The target is a YtpR family tRNA-binding protein from an unclassified Spiroplasma, with this sequence: MGCSLLFGVQSFPFNINQQPQFIVGKILERKKHPNSDKLNICQVDIGLSTEQIICGADNCDIGQLVVVARVGAIMPSCLKIVPSELRGIISNGMLCSERELGLPITIIGKKIMLLSKQQYHLGNSFWKEYYNGQN

The site in question combines loops with parts of strands and helices, and it offers a mix of hydrophobic, polar and charged side chains. The binder is a nanobody that starts from this sequence: QVQLQESGGGLEQPGGSLRLSCATSGVIFALNAVGWYRQAPGKQRELVATFINGRITKYADFVEGRFTISRDNAKNTVYLQMNGLRPEDTAVYYCHARLEFGAGFIEIDYWGQGTQVTVSS

Co-folded model of the target and the binder:
Amino acid sequence: MGCSLLFGVQSFPFNINQQPQFIVGKILERKKHPNSDKLNICQVDIGLSTEQIICGADNCDIGQLVVVARVGAIMPSCLKIVPSELRGIISNGMLCSERELGLPITIIGKKIMLLSKQQYHLGNSFWKEYYNGQN
Amino acid sequence: QVQLQESGGGLEQPGGSLRLSCATSGVIFALNAVGWYRQAPGKQRELVATFINGRITKYADFVEGRFTISRDNAKNTVYLQMNGLRPEDTAVYYCHARLEFGAGFIEIDYWGQGTQVTVSS
Repeated sequence: MGCSLLFGVQSFPFNINQQPQFIVGKILERKKHPNSDKLNICQVDIGLSTEQIICGADNCDIGQLVVVARVGAIMPSCLKIVPSELRGIISNGMLCSERELGLPITIIGKKIMLLSKQQYHLGNSFWKEYYNGQN
Repeated sequence: QVQLQESGGGLEQPGGSLRLSCATSGVIFALNAVGWYRQAPGKQRELVATFINGRITKYADFVEGRFTISRDNAKNTVYLQMNGLRPEDTAVYYCHARLEFGAGFIEIDYWGQGTQVTVSS
């Protein structure tokens, strides 16, 4: 079964409930990457643990709620998230943009999706809370 | 990983038509670009037509209105309708996708295996 059947002709959200690796996280710490002007090293709380995630977005600010694709997540693009070394620093996940999540684009530029604290709760499944908010 | 599968190439007469298809494994809107390039023997690969960021269509000048790119989002398939074919359109046509992720800091290009289009007089 190919990746597109998870996100295919049926409602995108309907199949994604089987993708628990998309977690609401909170950025606890952000440091400039020593080997890149464009990258930041983020420590991201995902509820039961903290993950180091490299992010190139302009808006990866401390205290923000974000969408974390954990290692093992299958993106709508069909890319599987694995531990990655970026300019010498390990990244254990990805902070997602609207486009990467297959959502309508409301933010222009190199921006990750920022989540409202009224709708989204640290450590919960992003997709479950996203679709609860749609109804 | 993103997988691309082309079909629809073949032999055609000048003035004829062909429709190329590219099935993708990913959601088309999640790809930063998806479209078509071609390469004739001894020449560099060149853009034919592409969607950019799911909405914007770009055509090479040599297309001159003869080709139309389209998509079926439900099938995750991109098409190239080729009308008014000329011998100089003879080439291998490649499906191409560009994925930018991590808010754009990683860029990956994916290519299909290519489908031959031959236009003979």

Residues are numbered sequentially along each chain, not by an antibody scheme. Each mutant is made from the best design so far, called the parent, and compared with it. All structures and binding effects are computed predictions, so experiments might show something different.

What does G104T do in the binder's CDR3, where the starting model is too uncertain to assign G104 any contacts? The mutant is predicted to bind more weakly, and the edit is dropped. Its placement on the target is also uncertain, so contacts cannot explain the result.

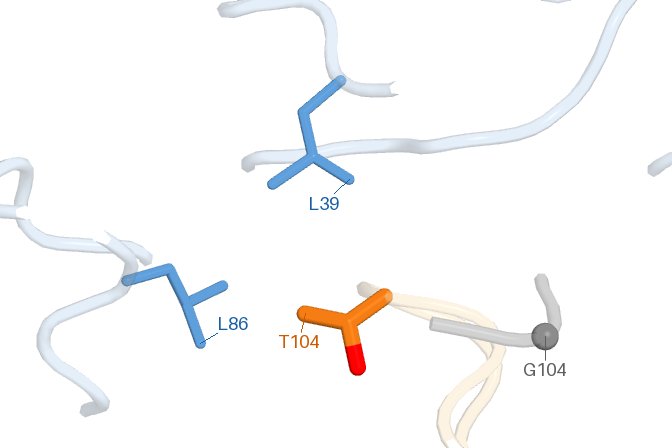
G104T near target L39 and L86, with the old binder laid onto the new pose, the old residue in gray, the new in orange and the target's in blue. Throughout, dashed lines are the polar contacts of just the one model drawn; some don't hold up in repeat predictions, and the text doesn't count them.

Binder F101, also in CDR3, likewise has no reliable contacts, so how does F101V fare? Predicted binding is tighter, and this mutant becomes the parent. The nanobody now takes a definite position, with V101 against target L79 and M94. A compact aliphatic side chain probably fits this hydrophobic patch better than an aromatic ring.

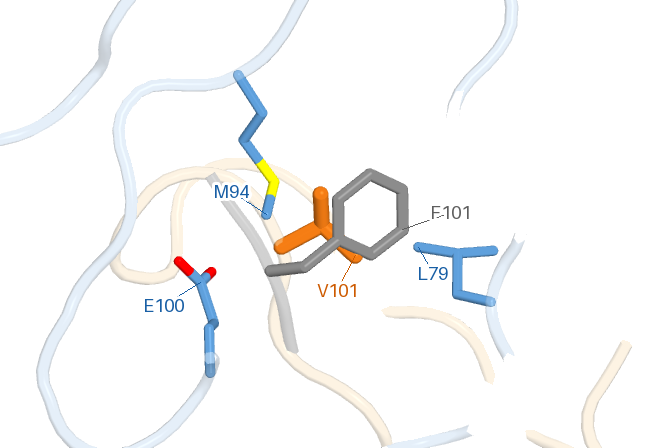
F101V beside target L79, M94 and E100.

With binder V101 resting on target L79 and M94, what follows from V101Y? The mutant is predicted to bind more weakly, so valine stays. Tyrosine reaches the same residues, but the nanobody shifts on the target, which suggests that a ring is hard to accommodate here.

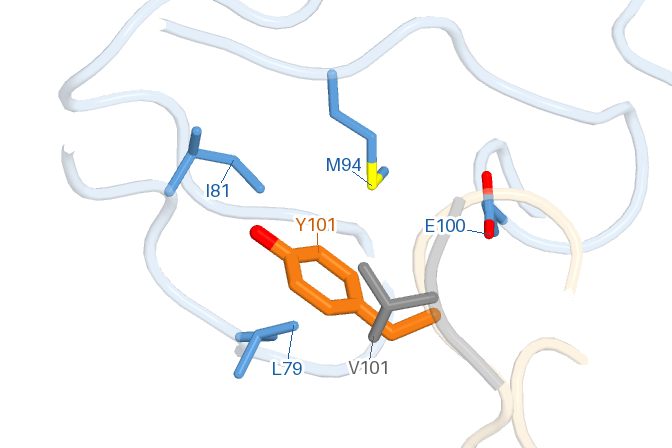
V101Y with target L79, I81, M94 and E100.

In CDR1, binder N32 only grazes target R99. Does N32T matter? Weaker binding is predicted, and asparagine is retained. Threonine grazes R99 too, but binder I106 loses its packing against target L86, so the cost may arise away from the edited position.

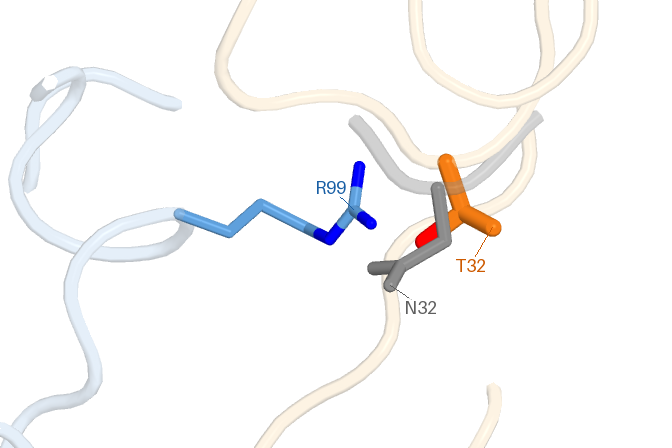
N32T next to target R99.

Binder A30, in CDR1, lies against target P76 and S77. What happens with A30L? This mutant is expected to bind more weakly and is set aside. It can no longer be placed reliably on the target, perhaps because the loop there leaves room for a methyl group but not for leucine.

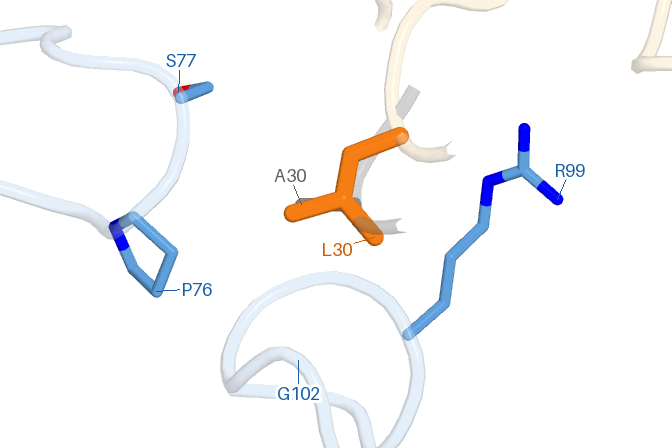
A30L with target P76, S77, R99 and G102.

What about L31G, at a CDR1 leucine that just brushes target S77 and R99? The mutant is predicted to bind much more weakly, and the parent stands. No dependable binding arrangement remains. Glycine removes hydrophobic bulk and frees the backbone, so the leucine may have been supporting the loop's shape despite its light contacts.

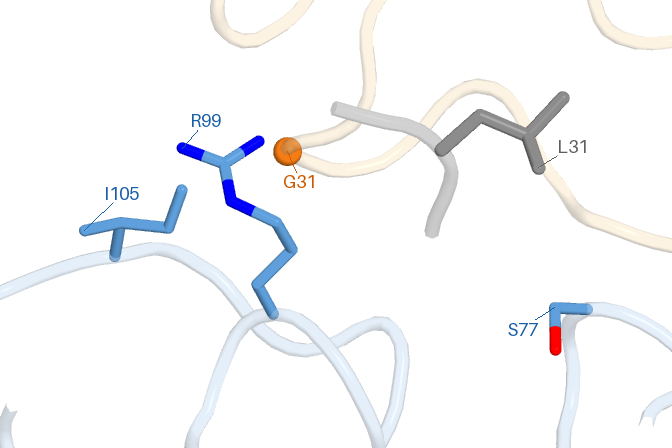
L31G, with the mutant laid onto the parent's pose, near target S77, R99 and I105.

How does A30I affect the binder position that meets target P76 and S77? Modelled binding is weaker, so alanine remains. As with leucine, the nanobody's placement becomes uncertain. Both larger side chains point to limited space at this position.

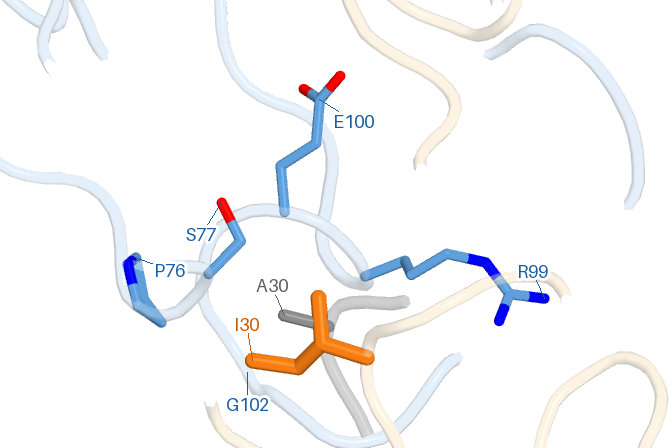
A30I with target P76, S77, R99, E100 and G102.

Binder G102, in CDR3, hydrogen-bonds through its backbone to target E100. What comes of G102W? The mutant is predicted to bind far more tightly and becomes the parent, carrying F101V with it.

The backbone bond survives, while tryptophan adds a hydrogen bond to the backbone of target I54 and settles against target S84, L86 and M94. Elsewhere, binder V2 gains contact with target S77, and binder S25 loses a backbone hydrogen bond with target S4. The indole ring probably fills space that glycine left empty, burying hydrophobic surface while finding a partner for its NH group.

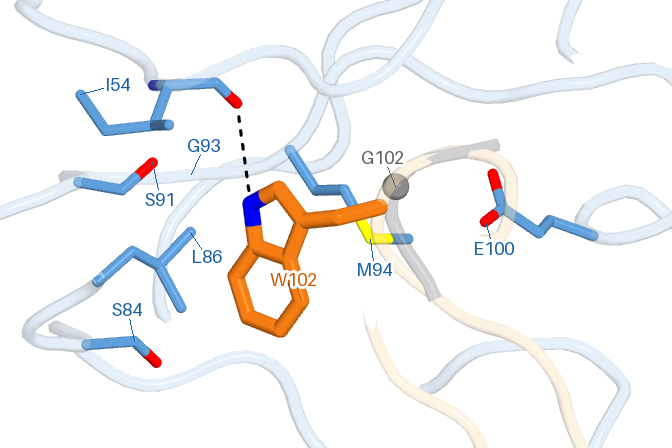
G102W among target I54, S84, L86, S91, G93, M94 and E100.

In CDR2, binder I52 has no lasting contact with the target. Does I52L make a difference? Predicted binding is about the same, and the edit is not kept. Leucine finds no regular partner either, which may explain the result, although binder V27 loses contact with target F12.

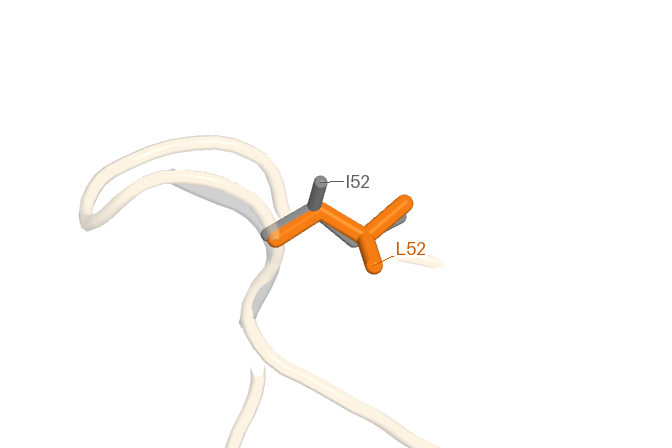
I52L, with no target residue close enough to draw.

Binder L99, in CDR3, sits against target S77 and L79. What is the effect of L99Y? Much weaker binding is predicted, so leucine stays. The mutant has no well-defined position on the target. Tyrosine's rigid ring and hydroxyl may be a poor match for a spot that accommodates leucine.

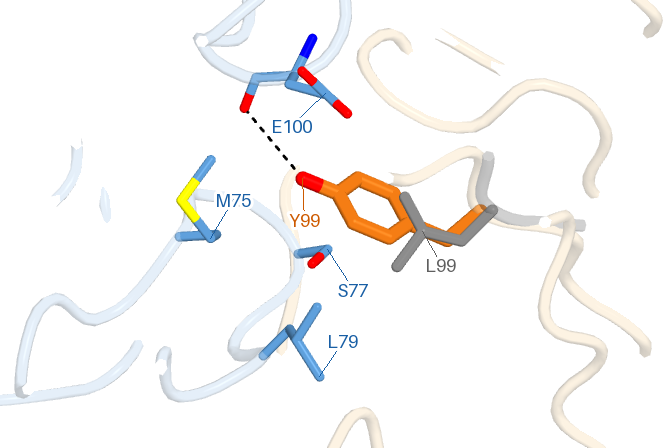
L99Y beside target M75, S77, L79 and E100.

How does Y110F fare at the end of CDR3, where binder Y110 skims target L79? Computed binding hardly changes, and the parent is retained. Phenylalanine makes no persistent target contact, and binder V2 loses its packing on target S77. The hydroxyl appears to contribute little at this edge of the interface.

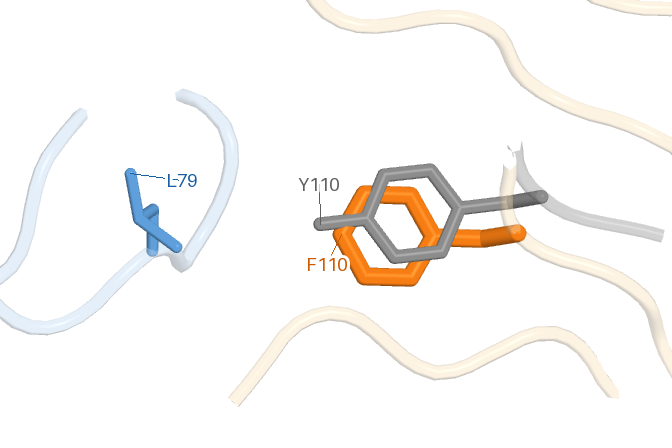
Y110F near target L79.

In the present parent, binder L31 makes only glancing contact with target R99. What does L31F bring? The mutant is predicted to bind more tightly, and the edit joins F101V and G102W in the parent. F31 lies against target S77, binder V2 moves from S77 to target C78, and binder W102 gains packing with target S91. Taken with the glycine result, this suggests that hydrophobic bulk here helps seat CDR1.

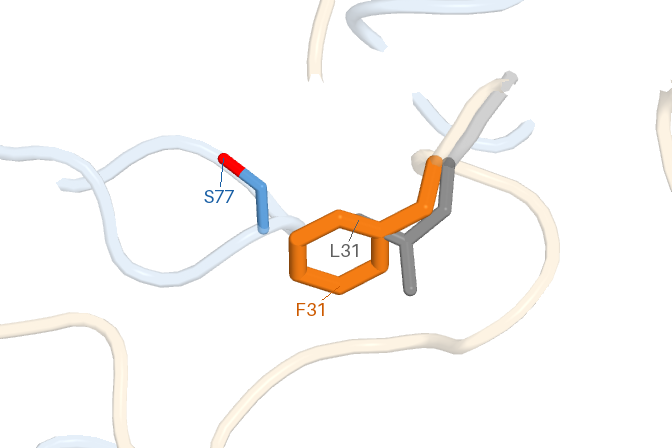
L31F next to target S77.

What if L99R replaces the binder leucine that contacts target S77 and L79? The mutant is predicted to bind far more weakly and is discarded. Arginine still meets L79 but gives up S77, and binder I106 loses its packing with target L86. As tyrosine also fares poorly, this position probably disfavors larger, more polar side chains.

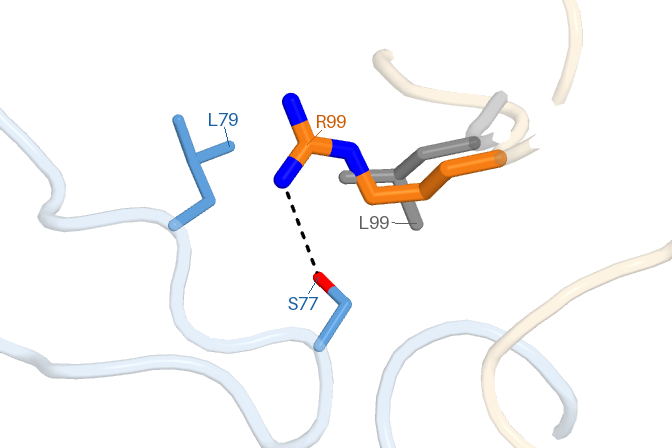
L99R with target S77 and L79.

Binder V101 now touches target L79, M94 and E100 only lightly. How does V101I compare? Predicted binding is essentially level, so valine is kept. Isoleucine rests against L79, while binder V2 loses contact with target C78, and these changes may offset each other. Branched aliphatic residues seem to suit this position better than the rings tried earlier.

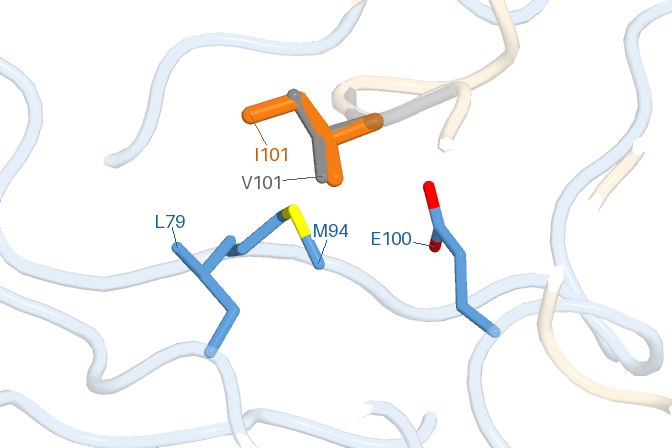
V101I beside target L79, M94 and E100.

Binder N53, in CDR2, forms a hydrogen bond to target R99. What does N53S do? The mutant is expected to bind about as tightly as the parent, which stays in place. The shorter serine merely brushes R99, so the hydrogen bond seems to be worth little, possibly because water can replace it.

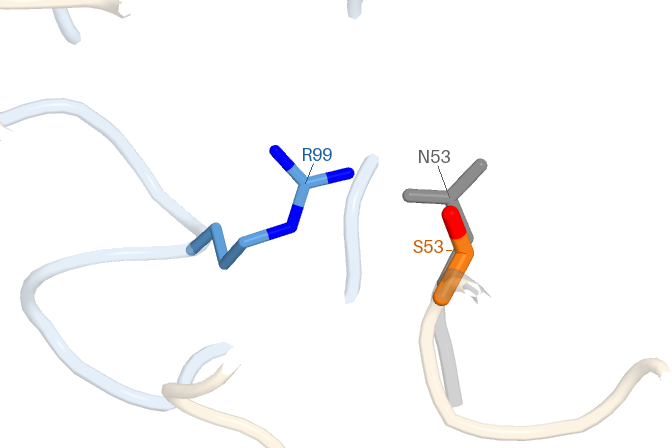
N53S near target R99.

And N53Q, at the same binder asparagine that bonds to target R99? Predicted binding is again similar, and asparagine remains. Glutamine makes only faint contact with R99, while binder V27 gains packing against target F7. This too suggests that the bond is dispensable.

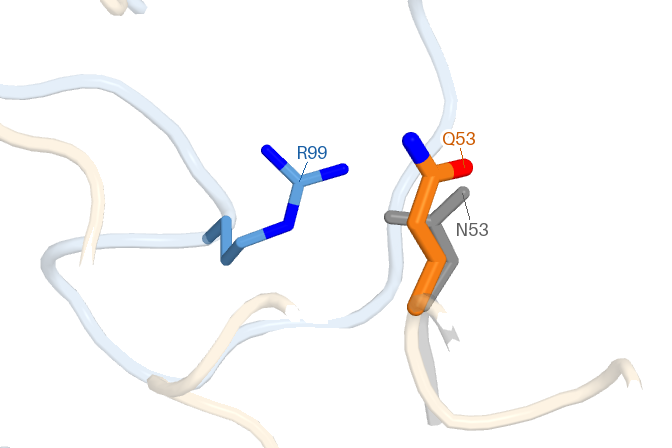
N53Q near target R99.

Binder F105, in CDR3, nestles against target K38, L39, L86 and R87. What results from F105Y? Modelled binding is about unchanged, and the edit is not carried forward. Tyrosine keeps the packing with K38 and L39 and hydrogen-bonds to R87, but neither it nor binder I106 now packs against L86. The polar gain may simply balance the hydrophobic loss.

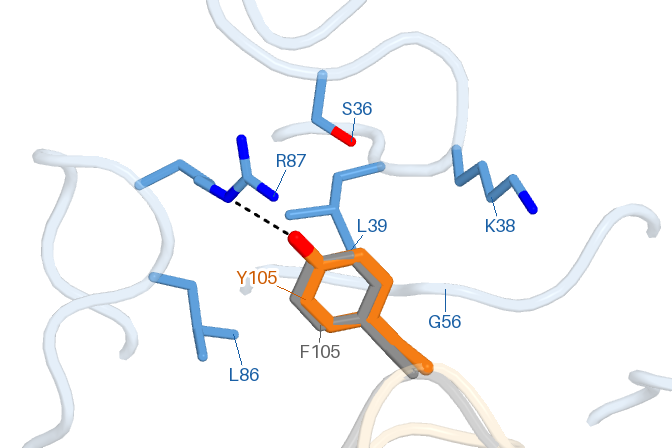
F105Y among target S36, K38, L39, G56, L86 and R87.

The best design overall carries L31F, F101V and G102W. It is predicted to bind far more tightly than the start, and its interface is modelled with confidence. Its sequence is: QVQLQESGGGLEQPGGSLRLSCATSGVIFAFNAVGWYRQAPGKQRELVATFINGRITKYADFVEGRFTISRDNAKNTVYLQMNGLRPEDTAVYYCHARLEVWAGFIEIDYWGQGTQVTVSS

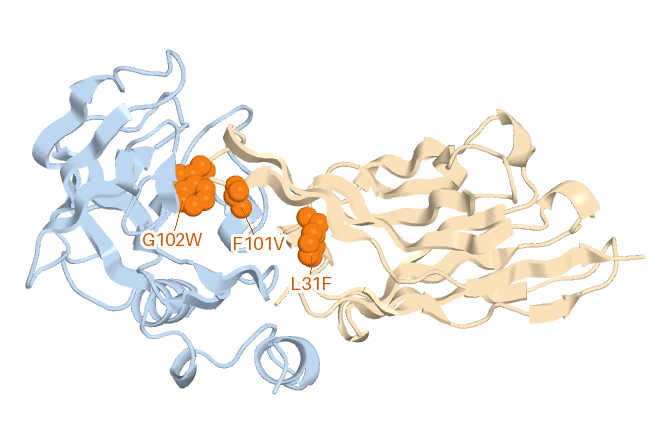
The whole final complex, with the target in pale blue, the binder in pale orange and the side chains from L31F, F101V and G102W as orange spheres.

Against this target, the predictions favor an interface built around a hydrophobic CDR3. Tryptophan at binder position 102 brings the largest gain, packing against target S84, L86, S91 and M94 and hydrogen-bonding to S91 and the I54 backbone. The backbones of binder W102 and A103 engage target E100. Beside target L79, the binder does best with leucine at 99 and valine or isoleucine at 101. Either phenylalanine or tyrosine serves at binder position 105, against target K38, L39 and R87, and in the best design binder I106 also covers target L86.

Along target P76, S77 and C78, the predictions favor a small alanine at binder position 30 and a bulky phenylalanine at 31, with binder Q1, V2, S25 and V27 adding contacts. The conservative edits tried at binder positions 52, 53 and 110 matter little. The binder choices to avoid, because they weaken predicted binding, are leucine or isoleucine at 30, threonine at 32, aromatic rings at 101, threonine at 104 (tried only in the starting design), and above all glycine at 31 and tyrosine or arginine at 99.